Minibinder variants against a DUF6314 domain-containing protein from Rhodobacterales

Target sequence: MTWPETLEINDFLGGWHLSRVIDDRYAGQRGTLEGAAEITRDGSRYIYREQGTLSLGGQVMQAARQYLWHPLPGGVDVRFEDGRRFHRIDLSGATTGDTHACSPDMYRVNYDFAGWPEWRALWRVGGPRKDYEMVTVYRR

Starting binder: MSYIEQLEELMRSLHEYVERAKVYYDKNGRIVVEVSLKDDHTPEVERALAEWVRENGKPVTLRFR

Here is the predicted structure of the unmutated complex.
Amino acid sequence: MTWPETLEINDFLGGWHLSRVIDDRYAGQRGTLEGAAEITRDGSRYIYREQGTLSLGGQVMQAARQYLWHPLPGGVDVRFEDGRRFHRIDLSGATTGDTHACSPDMYRVNYDFAGWPEWRALWRVGGPRKDYEMVTVYRR
Amino acid sequence: MSYIEQLEELMRSLHEYVERAKVYYDKNGRIVVEVSLKDDHTPEVERALAEWVRENGKPVTLRFR
Repeated sequence: MTWPETLEINDFLGGWHLSRVIDDRYAGQRGTLEGAAEITRDGSRYIYREQGTLSLGGQVMQAARQYLWHPLPGGVDVRFEDGRRFHRIDLSGATTGDTHACSPDMYRVNYDFAGWPEWRALWRVGGPRKDYEMVTVYRR
Repeated sequence: MSYIEQLEELMRSLHEYVERAKVYYDKNGRIVVEVSLKDDHTPEVERALAEWVRENGKPVTLRFR
């Protein structure tokens, strides 16, 4: 049996170790987050939660974040906690991308599932006063 | 000015990025800053809080809603 060519949302259920690097080129700063993420089922939707230790500017803080994940055929509709649309994850390929525009800024995300169960999200954000990249690596 | 009032004022100064914020002590006495961002993935809020922590020596938990 070969590893599946596609993923489905249930493949993400459970806990993940999370490492994030934030490279803020506009401010000339680099941050990291080390922690955990968890995806759980909540009726017809799923809850993504993450928490960890944010290191930035020589300081350490606890940080947490939550999104809603709604199943789609071959993907996930990711929404903010208040239900606003955010972006989509395409699960039909090993490397996928989406764009989230919030004028005047542009948010681009690429997901890489080629090393499953290790997976990555790369965010690139650009605008008049923004220039940063953020790489998150998930492992279980 | 209390730490809560200072952090509330800091979040108001970041109105370009922050739609709503709530600052309080949790049951363990830790300061919590809950933030709803206008524009997700911006590090401006994180940097401002890190600087405040450096200046005050007081730990903070940051939650994005």

Every structure and every effect on binding below is a computed prediction, with nothing measured in the lab.

1. The first mutation is L62G, in the binder's third strand, where Leu62 makes backbone hydrogen bonds with target Gln62 and Ala64. Predicted binding is weaker, so the starting design remains the reference, the best design so far. Gly62 keeps the pairing, but binder His41 loses its packing against target Phe86 and Trp123. Glycine's flexibility probably makes the strand less stable.

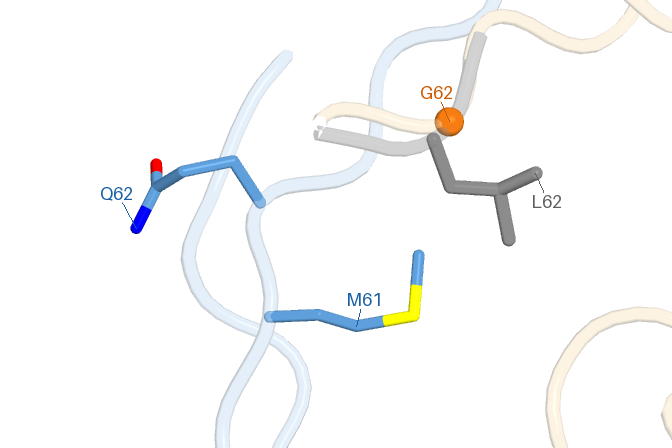
L62G beside target Met61 and Gln62, with the old side chain in gray, the new in orange and target residues in blue. Each close-up shows one of several predicted models, with close polar atoms joined by dashes; some don't hold up in repeat predictions, and the text doesn't count them.

2. H41V and L62W come together. In a binder loop, His41 hydrogen-bonds to target Arg65 and rests against Phe86, Trp123 and Met134, while binder Leu62 pairs with the target strand. The variant ranks far lower and is dropped. It cannot be placed reliably on the target, so there are no new contacts to interpret, and neither mutation can be blamed alone.

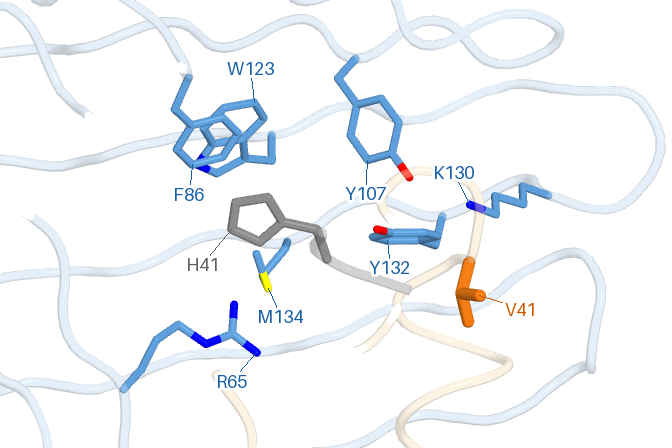
H41V laid onto the earlier pose, among target Arg65, Phe86, Trp123 and Met134.

3. This round combines Y17D in the first helix with R63I in the third strand. Binder Tyr17 has no consistent partner, and Arg63 only grazes target Ala64. The modelled interface improves, making this the reference. Asp17 forms a salt bridge with target Lys130, while Ile63 still just brushes Ala64. Either the charge pair or isoleucine's preference for strands could be responsible.

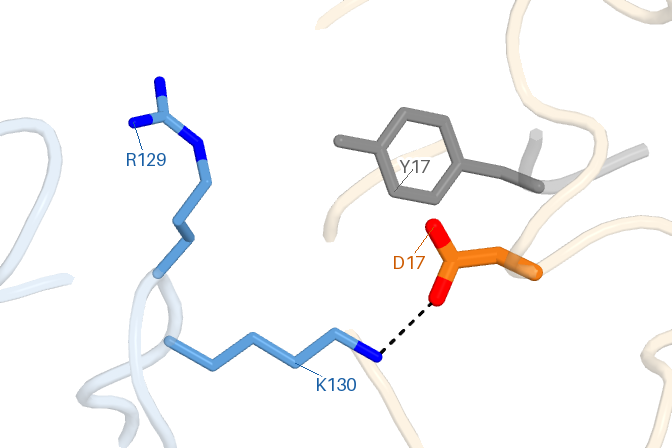
Y17D near target Arg129 and Lys130.

4. R20K alters the binder's first strand, where Arg20 forms a salt bridge with target Asp82 but also lies near the positive target Arg84. Predicted binding is essentially unchanged, and the reference keeps arginine. Lys20 makes no lasting contact, so losing an attraction and a repulsion together may roughly cancel out.

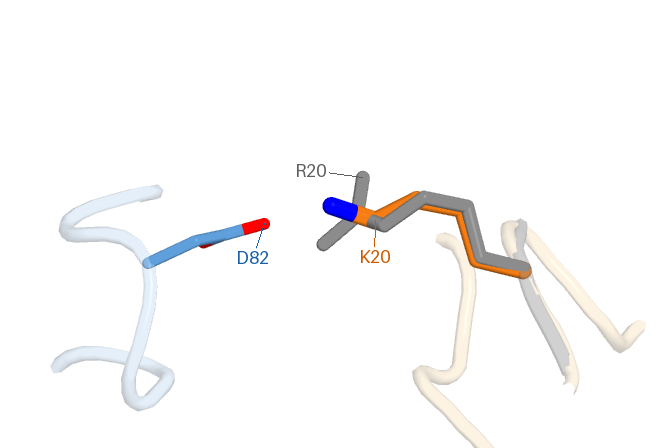
R20K with target Asp82.

5. P43A and E46V both fall in the binder's second helix. Pro43 sits against target Ile22, Tyr132 and Met134; Glu46 touches target Leu54 and pairs with the charge of Arg65. The result is a poorer predicted binder and is set aside. Ala43 retains only Tyr132, and Val46 contacts target Leu54 and Leu56 without the salt bridge. Reduced packing at 43, the missing charge at 46, or both could explain it.

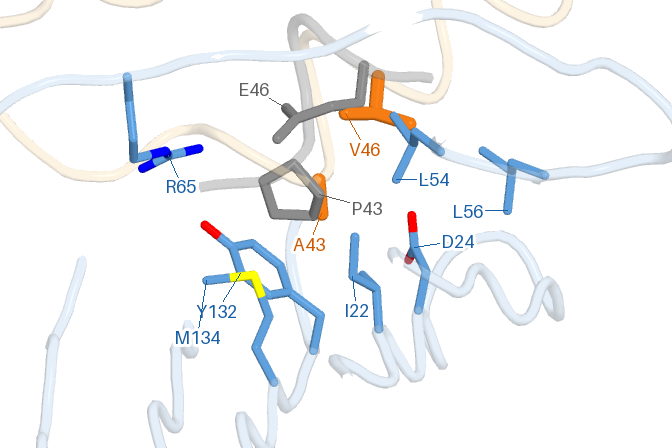
P43A and E46V facing target Ile22, Leu54, Leu56, Arg65, Tyr132 and Met134.

6. Next is F64D, in the binder's third strand. Phe64 makes backbone hydrogen bonds with target Ala64 and Gln66 and leans on target Arg65. The modelled interface deteriorates, so phenylalanine stays. Asp64 keeps the Ala64 and Arg65 contacts but loses the Gln66 bond and gains no salt bridge. Aspartate is a poor strand former and may let this end fray.

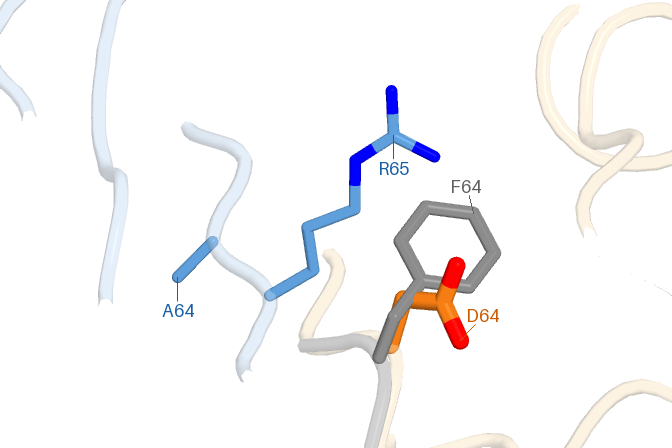
F64D beside target Ala64 and Arg65.

7. E46R is paired with R54K in the second helix. Binder Glu46 contacts target Leu54 and Arg65, and binder Arg54 lies against target Gln59. This variant is predicted to bind far worse and is discarded. Arg46 reaches target Ile22 and Leu54 but puts a positive charge beside Arg65, which also loses its hydrogen bond to binder His41. Lys54 still touches Gln59. Repulsion is the likelier cause, though this round does not isolate it.

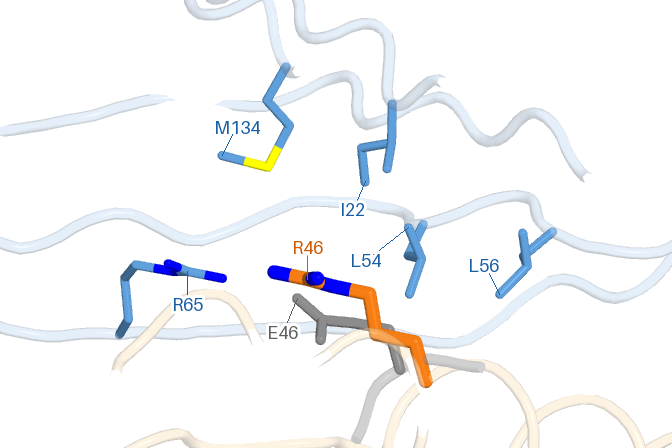
E46R among target Ile22, Leu54, Leu56, Arg65 and Met134.

8. L62V revisits binder Leu62, which in the current reference touches target Ala63 as well as pairing with Gln62 and Ala64. Predicted binding is stronger, and the mutation is carried forward. Val62 keeps all these contacts, while binder Ile63 settles against target Ala64 and binder Arg47 against target Ala27. Beta-branched valine probably steadies the strand, consistent with glycine's opposite effect.

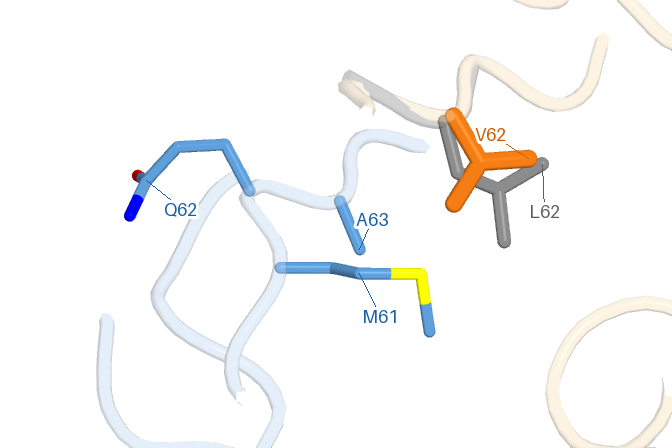
L62V alongside target Met61, Gln62 and Ala63.

9. L37F changes the binder's second strand, where Leu37 has a backbone hydrogen bond with target Arg84. The variant ranks lower, so leucine is retained. Phe37 preserves the bond but adds no packing, and binder Ile63 slips off target Ala64. The contacts offer little explanation, though the ring may fit poorly within the binder.

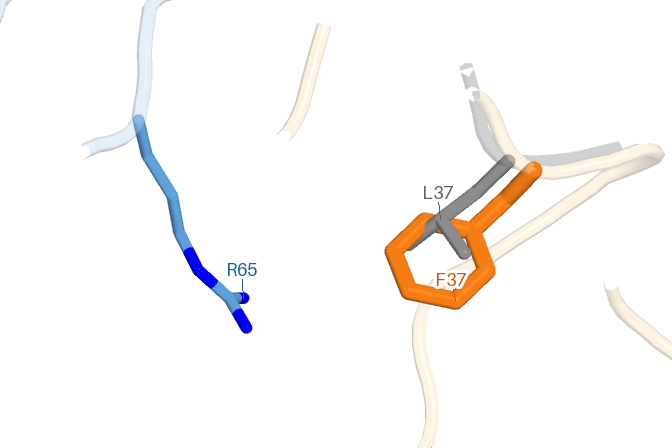
L37F near target Arg65.

10. P43L replaces the second-helix proline that rests on target Ile22, Tyr132 and Met134. This is a better predicted binder and becomes the reference. Leu43 contacts target Ile22, Asp24, Leu56 and Tyr132, and binder Asp39 and Asp40 pick up target His100 and Phe80, respectively. Better filling of this largely hydrophobic patch seems to outweigh the salt bridges lost by binder Asp17 and Arg20.

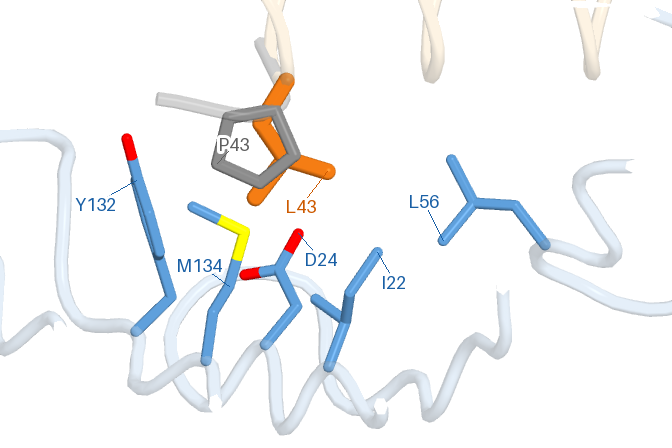
P43L among target Ile22, Asp24, Leu56, Tyr132 and Met134.

11. D40M and V60N are tested together. Binder loop residue Asp40 lies against target Phe80, Phe86 and Tyr107, with backbone hydrogen bonds to Tyr107 and Lys130; Val60, in the third strand, pairs with target Gln62. The modelled interface deteriorates sharply, and neither is kept. Met40 gains target Trp123 but loses Phe80 and Lys130, while Asn60 maintains the pairing. Methionine may displace the loop, or asparagine may loosen the strand.

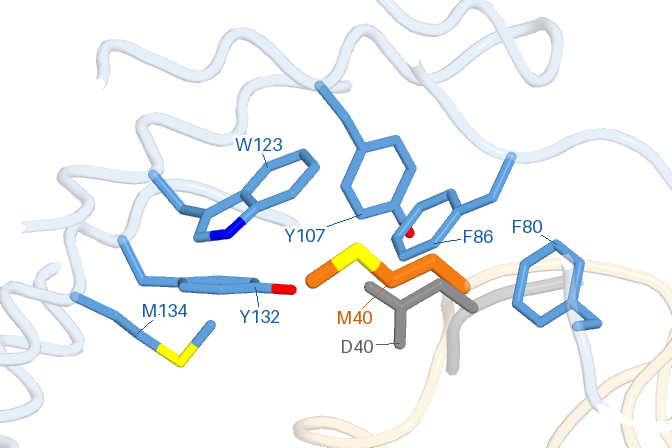
D40M with target Phe80, Phe86, Tyr107 and Trp123.

12. L43F puts a ring where binder Leu43 meets target Ile22, Asp24, Leu56 and Tyr132. It is predicted to bind worse, leaving the reference unchanged. Phe43 keeps those partners and adds target Met134, but binder Asp40 loses its bond to target Lys130 and binder Arg47 leaves target Ala27. The ring may be too bulky, nudging its neighbours out of place.

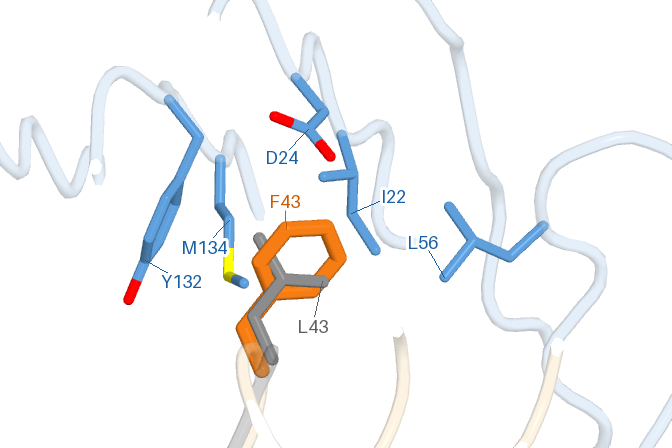
L43F facing target Ile22, Asp24, Leu56, Tyr132 and Met134.

13. H41N is combined with R54K. Binder His41 now hydrogen-bonds to target Lys130, and Arg54 still touches target Gln59. Predicted binding is weaker, and the pair is dropped. Asn41 only skims target Tyr107, Lys130 and Tyr132, while Lys54 holds on to Gln59. Binder Asp40 and Glu44 also lose Lys130, suggesting a loop rearrangement that new contacts elsewhere fail to offset.

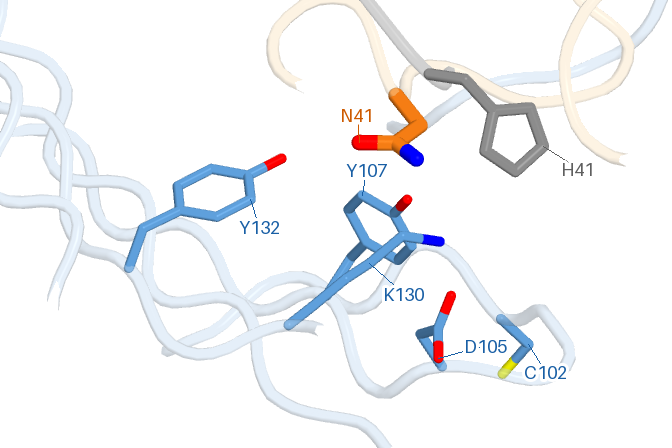
H41N near target Tyr107, Lys130 and Tyr132.

14. R54K now comes alone, at the helix position that lies against target Gln59. It ranks about level with the reference, which keeps Arg54. Lys54 makes the same contact, so either long, basic side chain appears adequate. This points to H41N as the cause in round 13 and, less directly, to E46R in round 7.

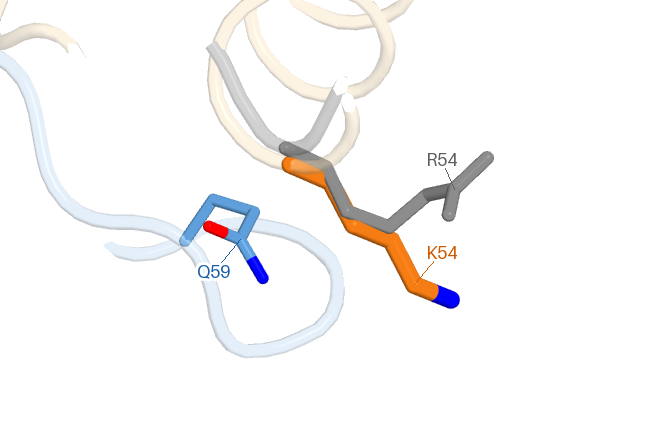
R54K beside target Gln59.

15. D17Y restores the first-helix tyrosine, alongside V53I in the second helix. Binder Asp17 has no stable contact at this stage, and Val53 only grazes target Gln59 and Val60. The modelled interface improves, and both mutations join the reference. Ile53 packs against target Gln59 and Met61, while Tyr17 brushes target Arg129, which regains a salt bridge with binder Glu16. Isoleucine's extra carbon plausibly closes a gap, but the two effects cannot be separated.

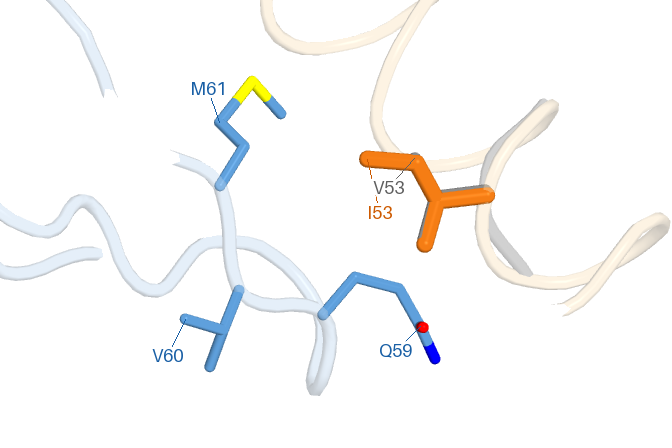
V53I with target Gln59, Val60 and Met61.

16. E16D and V60K alter binder Glu16, the first-helix partner of target Arg129, and binder Val60, whose backbone pairs with target Gln62. The variant is a poorer predicted binder and is not adopted. Neither new residue holds a contact, and binder Val62 loses target Ala63 and Ala64 as binder Phe64 pairs with Gln62. The strand seems to shift register, and aspartate may be too short for the salt bridge.

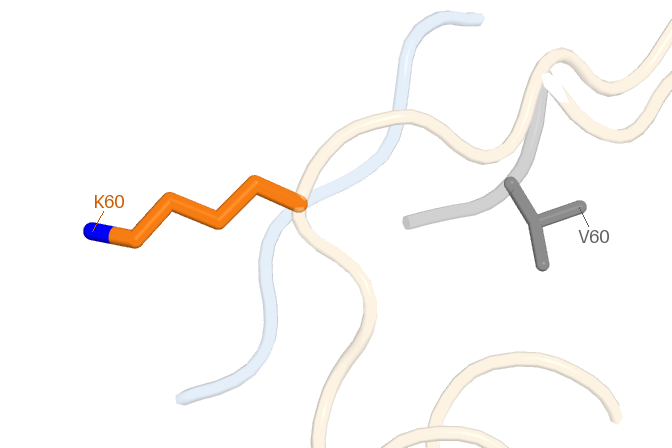
V60K with the old binder laid onto the new pose and no target residue near enough to draw.

The best design overall comes from round 15. It carries P43L, V53I, L62V and R63I, has a confidently modelled interface, and is predicted to bind far better than the start.

Final binder: MSYIEQLEELMRSLHEYVERAKVYYDKNGRIVVEVSLKDDHTLEVERALAEWIRENGKPVTVIFR

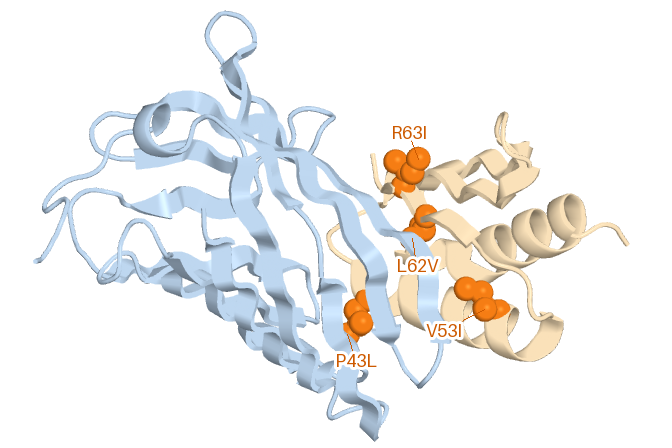
The final complex, with the target pale blue, the binder pale orange and side chains that differ from the start as orange spheres.

Against this target, the predictions favor a binder strand at positions 60 to 64 that pairs with target Gln62 and Ala64. Strand-forming residues suit it, particularly valine at 62 and phenylalanine at 64. In the binder's second helix, they favor medium aliphatic side chains: leucine at 43 for the patch around target Ile22, Leu56 and Tyr132, and probably isoleucine at 53 for target Met61. Position 54 accepts arginine or lysine.

The predictions also favor preserving binder Leu37 through His41, especially the histidine and probably Asp40, a stretch that engages target Arg84, His100, Tyr107 and Lys130. Binder Glu16, Glu44 and Arg47 supply complementary charges for target Arg129, Lys130 and Asp24, respectively. The models argue against glycine at binder position 62, aspartate at 64, phenylalanine at 37 or 43 and, with less certainty, a positive charge at 46 beside target Arg65.